Refining a minibinder against a Haloarculaceae restriction endonuclease

The target is a restriction endonuclease from Haloarculaceae, or possibly one domain of it.

Target sequence: MSYPGDGESFYTSNSDYSLDEIREMNNQDIGADVVEEDIAPELIERRDGWDVVYAEQKGGTDAGIDVIAKDADGNYVITEVKFTGKSSTPGKGMFDSFRGDHRQMEDEWIQDAFDDEIDEGSFDEYTEVKGAIRSNDYRKEAIVVQDASSGKSITKGLTDFGFDDVTVVRTGGVTK

Starting binder: EIKLYNIGKVPVLEFEHDGIRYYFFLNKKVKLSEEEVEEILKNVAKEGDEKFVKEVEEFFRKKL

All structures and binding outcomes here were computed, and none was measured.

The first step was I7V/P11K. Ile7, on the binder's first strand, lay against target Ser13, Glu42, Leu43 and Arg46, while Pro11 had no lasting contact. The variant scored above the start and became the best design so far. In a shifted pose, Val7 met target Ile39, Glu42 and Arg46, and Lys11 stayed clear. Valine suits strands and proline disrupts them, so either mutation may have helped.

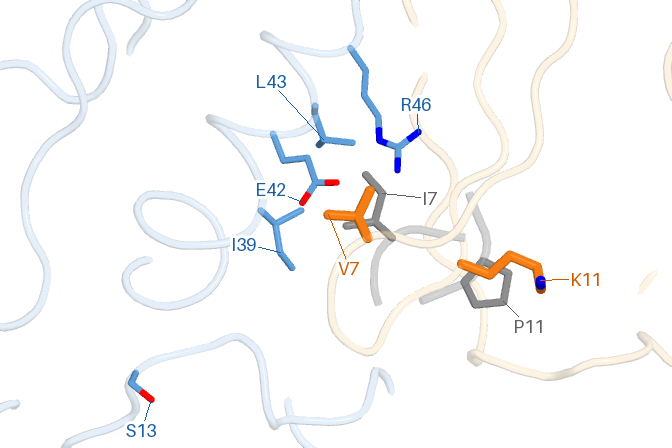
I7V/P11K with target Ile39, Glu42, Leu43 and Arg46, showing old side chains in gray, new ones in orange and the target in blue. Throughout, dashed lines are the polar contacts of just the one model drawn; the description keeps to bonds found in a majority of the models.

Next came V10T/Y23F/F25P/N43Q. Binder Val10 touched target Leu19, and Asn43 hydrogen-bonded to the backbone of target Gly173. On the binder's third strand, Tyr23 and Phe25 covered target Leu43 and Val169 and formed backbone bonds with Val168 and Arg170. The result scored far below the best design so far, with no reliable placement. Proline lacks a backbone NH and probably disturbed the strand pairing, though phenylalanine also removed the hydroxyl that reached target Arg47.

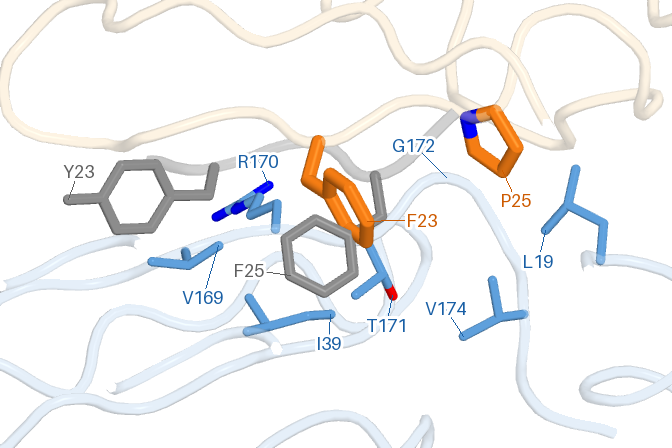
Y23F/F25P with target Ile39, Val169 and Arg170.

Y5F/N43E changed binder Tyr5, which rested on target Leu43 and Arg46, and the helix residue Asn43, beside target Gly173. It scored about level and was not kept. Phe5 preserved both contacts, suggesting the hydroxyl was dispensable. Glu43 formed a salt bridge with target Arg170, perhaps offset by the lost hydrogen bond.

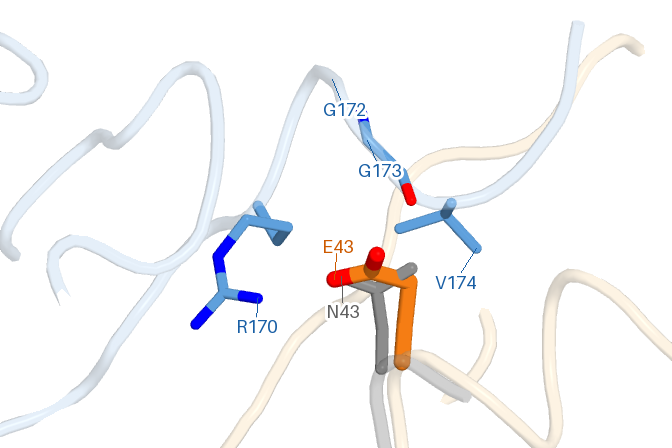
N43E with target Arg170, Gly173 and Val174.

In Y5L/V12I/Y23R/F24L, the first three binder positions had all touched target Leu43, and Phe24 had leaned on target Arg170. This variant scored far below the best design so far and docked only uncertainly. Three aromatic rings disappeared together, and Arg23 may have brought an unwelcome positive charge near target Arg47.

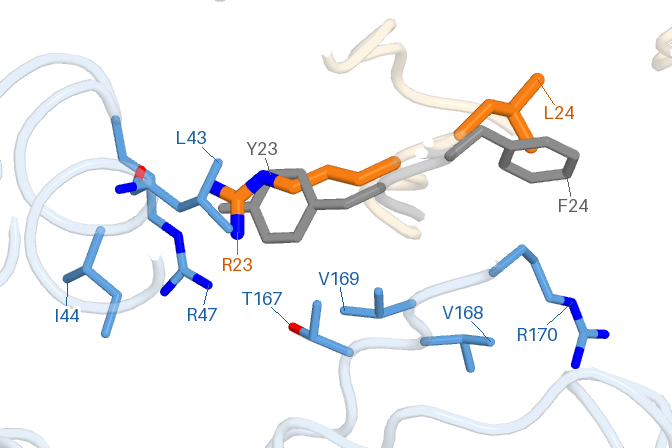
Y23R/F24L, overlaid on the earlier pose, with target Leu43, Arg47 and Arg170.

Y5F/F24L/F25Y revisited binder Tyr5 and Phe24, along with Phe25, which sat among target Leu19, Ile39, Leu43, Val169 and Thr171. It too scored far below, without a trustworthy pose. Since Y5F had been tolerated, suspicion fell on the lost ring at 24 or the hydroxyl added in nonpolar surroundings at 25.

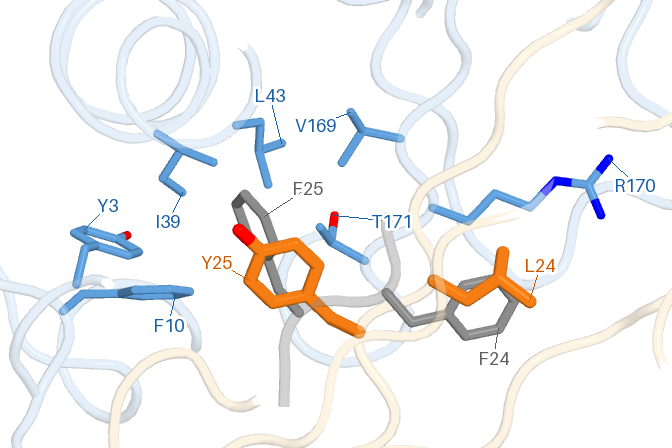
F24L/F25Y with target Ile39, Leu43, Val169 and Arg170.

The following step was Y5W/D18W/E39S/N43Q. Besides Tyr5 and Asn43, it replaced binder Asp18, which had a salt bridge to target Lys152, and Glu39, which touched target Val174. The design scored below the best so far. Trp5 still reached target Leu43 and Arg46, but the pose moved and the other three new residues found no stable partners. Those lost contacts plausibly explained the decline.

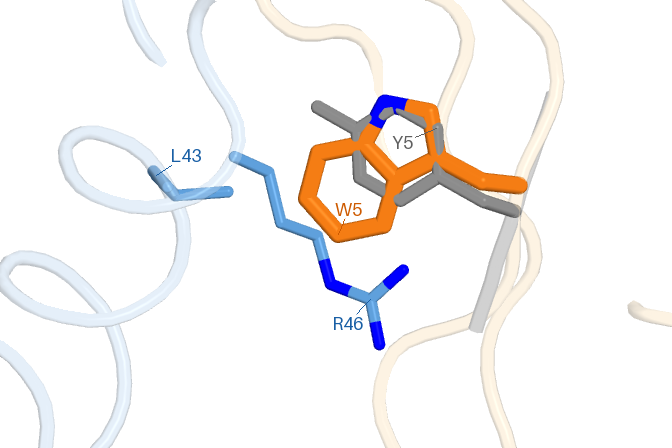
Y5W with target Leu43 and Arg46.

Y5K/V10A/I40L/E47Q altered binder Tyr5 and Val10, on target Leu43 and Leu19 respectively, and two helix residues: Ile40, against target Val174, and Glu47, salt-bridged to target Arg170. It scored far below the best design so far, and its placement was doubtful. Likely costs included neutralizing the partner of Arg170 and putting lysine beside target Arg46.

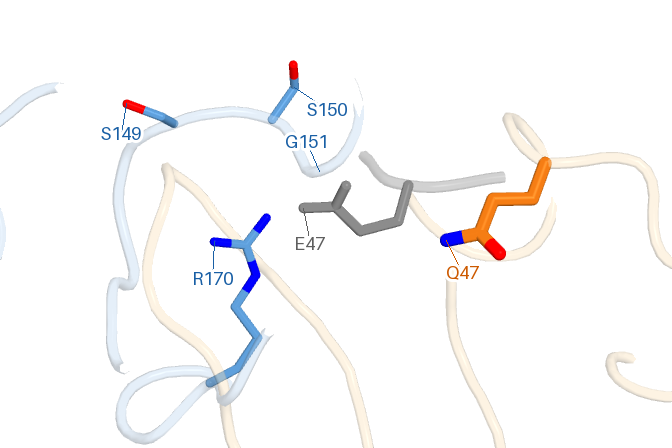
E47Q, overlaid on the earlier pose, with target Ser150, Gly151 and Arg170.

Then came E16I/R21V/N43D. Binder Glu16 had no regular partner and Asn43 met target Gly173, while Arg21 lay along target Arg47 and Thr167 and formed a salt bridge with Glu141. The variant scored far below, with no dependable pose. Valine could supply neither arginine's reach nor its charge, although the other mutations may have contributed.

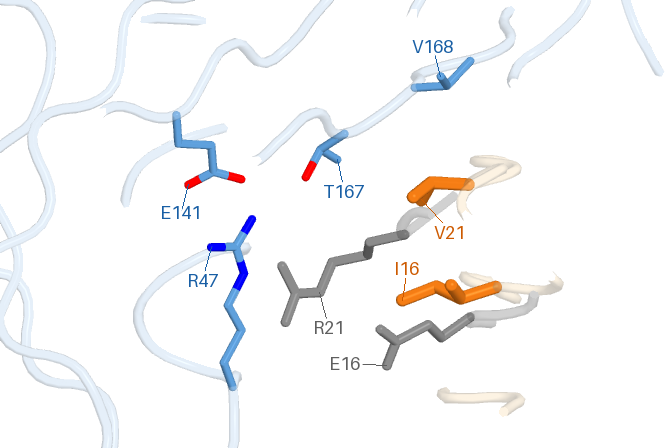
E16I/R21V, overlaid on the earlier pose, with target Arg47, Glu141 and Thr167.

K9Q/R21S/Y23L/F25M replaced binder Lys9, a loop residue touching target Asp16 and Tyr17, and the three third-strand residues that formed backbone bonds with target Val168 and Arg170. Its score fell far below the best design so far, and no convincing complex emerged. Those backbone bonds remained chemically possible, suggesting that side-chain fit mattered as well.

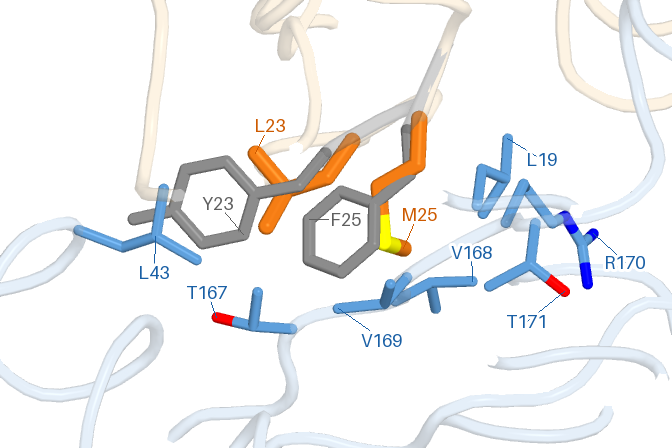
Y23L/F25M, overlaid on the earlier pose, with target Leu43, Val169 and Arg170.

V7L/K9R/L26F/N27H enlarged four binder residues: Val7 by target Ile39, Glu42 and Arg46, Lys9 by target Asp16, Leu26 on target Val174, and Asn27 on target Thr175. This scored far below the best design so far. The binder shifted, with Arg9 reaching target Asp33, Phe26 staying on Val174 and His27 only grazing the target. Leu7 met target Glu42 and Leu43, but binder Asn6 lost its backbone bond to target Arg46. The added bulk may have displaced the first strand.

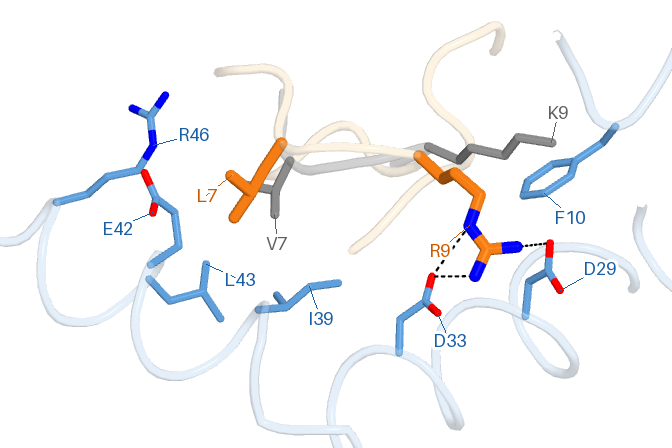
V7L/K9R, with the old binder overlaid on the new pose, near target Asp33, Glu42 and Leu43.

R21P/E36A removed binder Arg21, the partner of target Glu141, and shortened Glu36, which touched target Val174. The pair scored far below the best design so far. Ala36 kept its contact, and Pro21 retained target Thr167 and a backbone bond with Val168. However, the Glu141 salt bridge vanished, as did binder Lys3's bridge to target Asp48 in the altered pose. Proline within the strand was the likelier cause.

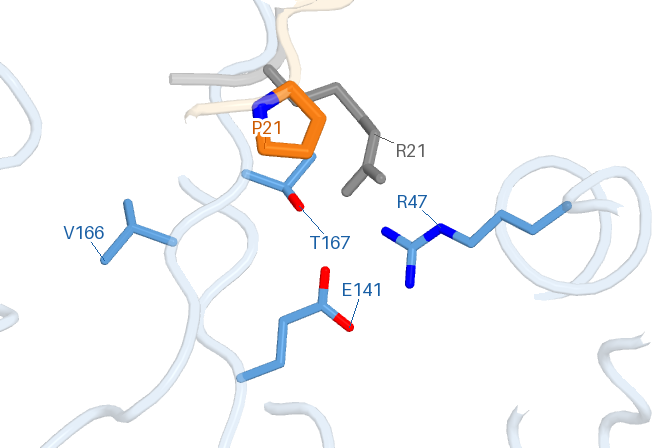
R21P with target Arg47, Glu141 and Thr167.

Y5W/I20P/F25L changed binder Tyr5, on target Leu43 and Arg46, Ile20, against target Gly151 and Lys152, and Phe25, in its hydrophobic patch. The outcome was a score far below the best so far and an unresolved pose. Trp5 had docked before, so another strand proline or the loss of the ring at 25 seemed more likely responsible.

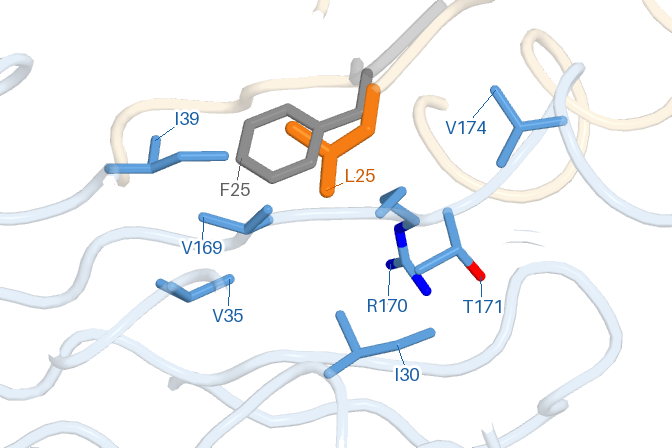
F25L with target Ile39, Val169 and Thr171.

V7I/R21F/N27K/N43D restored the binder's original isoleucine near target Glu42 and replaced Arg21, Asn27 and Asn43, the partners of target Glu141, Thr175 and Gly173 respectively. It scored far below and could not be placed with confidence. It shared N43D and the loss of Arg21 with an earlier low scorer, leaving their effects inseparable.

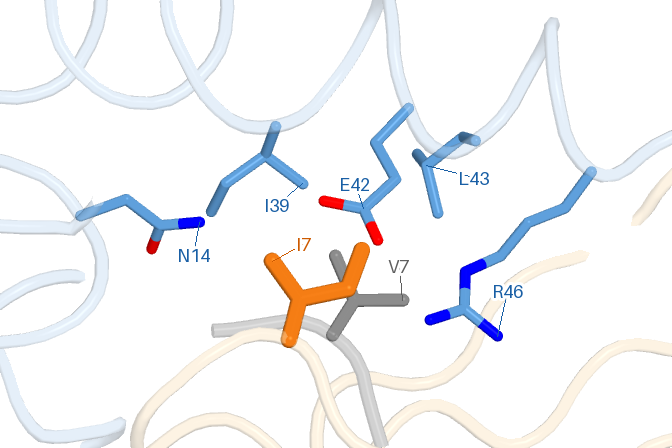
V7I with target Ile39, Glu42 and Arg46.

N27P/V30I/E36T involved the loop after the binder's third strand and the helix beyond it. Asn27 had touched target Thr175, Glu36 had touched target Val174, and Val30 had no persistent contact. Scoring above the best design so far, this variant took its place. As the pose adjusted, Pro27 settled on target Leu19, Ile30 brushed Val174, and Thr36 stood clear. In a loop, proline may have steadied the backbone while adding nonpolar contact, but it was not tested alone.

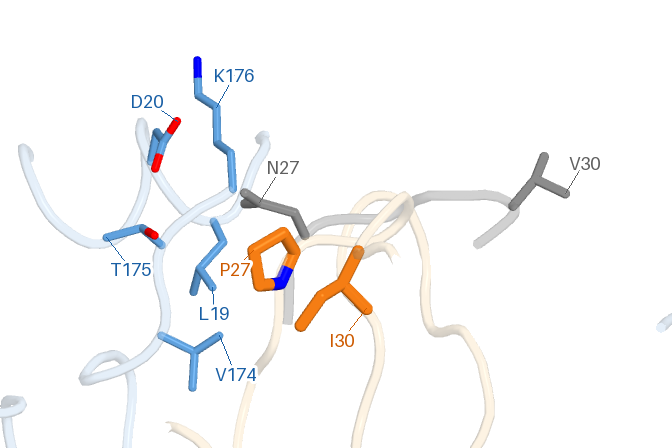
N27P/V30I with target Leu19, Val174 and Thr175.

On that design, Y5F/F25S/P27D changed binder Tyr5, now touching only target Arg46, Phe25 in its patch, and Pro27 on target Leu19. It scored below the best design so far. In a shifted pose, Phe5 reached target Leu43 and Arg46, and Asp27 met Ile22. Ser25 hydrogen-bonded to the backbone of target Arg170 but lost the ring's packing. Docking was thus possible without phenylalanine, though the uncovered nonpolar surface probably carried a cost.

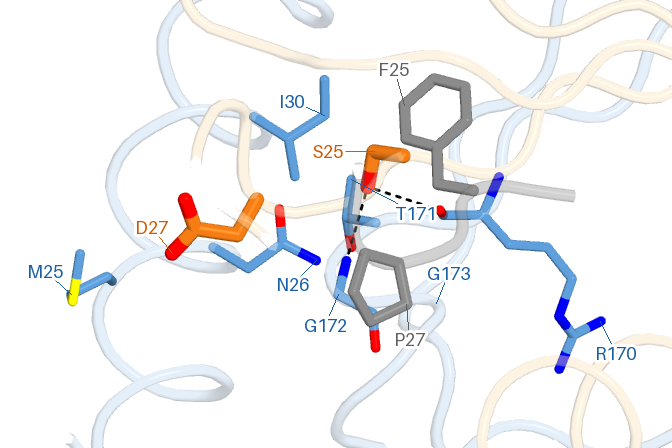
F25S/P27D with target Ile30, Arg170 and Thr171.

Y5F/V10I/H17Y/N43E altered binder Tyr5, Val10 and Asn43, which touched target Arg46, Leu19 and Gly173 respectively, plus His17, which made no lasting contact. The combination scored above the best design so far and was kept. Phe5 added target Leu43, Ile10 added Ile39, and Glu43 formed a salt bridge with Arg170, while Tyr17 stayed off the target. Y5F/N43E had been neutral earlier, so the gain may have come from fuller packing at 10, from Tyr17 or from the changed background.

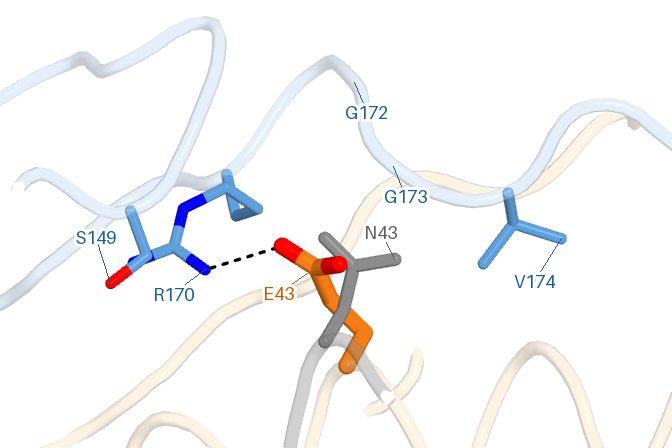
N43E with target Arg170, Gly173 and Val174.

That design was the overall best and scored far above the start, with a confidently predicted interface. It carried Y5F/I7V/V10I/P11K/H17Y/N27P/V30I/E36T/N43E.

Final binder: EIKLFNVGKIKVLEFEYDGIRYYFFLPKKIKLSEETVEEILKEVAKEGDEKFVKEVEEFFRKKL

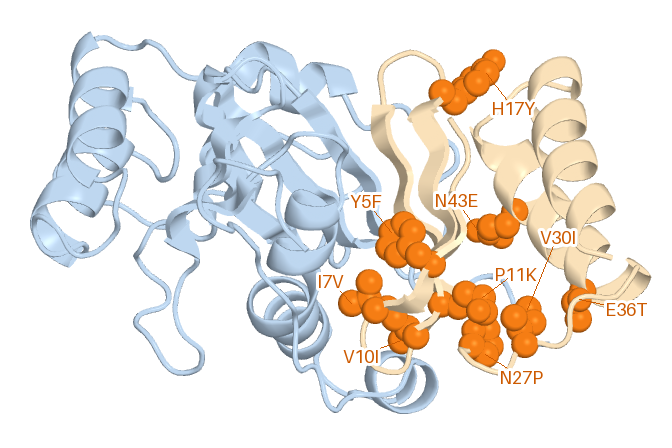
The final complex, with the target in pale blue, the binder in pale orange and mutated side chains as orange spheres.

For this target, the predictions favor a binder strand paired with target Val168 and Arg170, carrying arginine at 21 and aromatic rings at 23 to 25. Binder Tyr23 and Phe25 cover the nonpolar surface around target Leu43 and Val169, which extends to Leu19 and Ile39. Around them, the favored binder has an aromatic residue at 5, branched hydrophobic residues at 7 and 10, a loop proline at 27, and glutamates at 43 and 47 facing target Arg170. The predictions argue against proline in the pairing strand, replacing its large side chains, or removing the charge at 47. Because mutations always came in groups, each single-position preference remains an inference.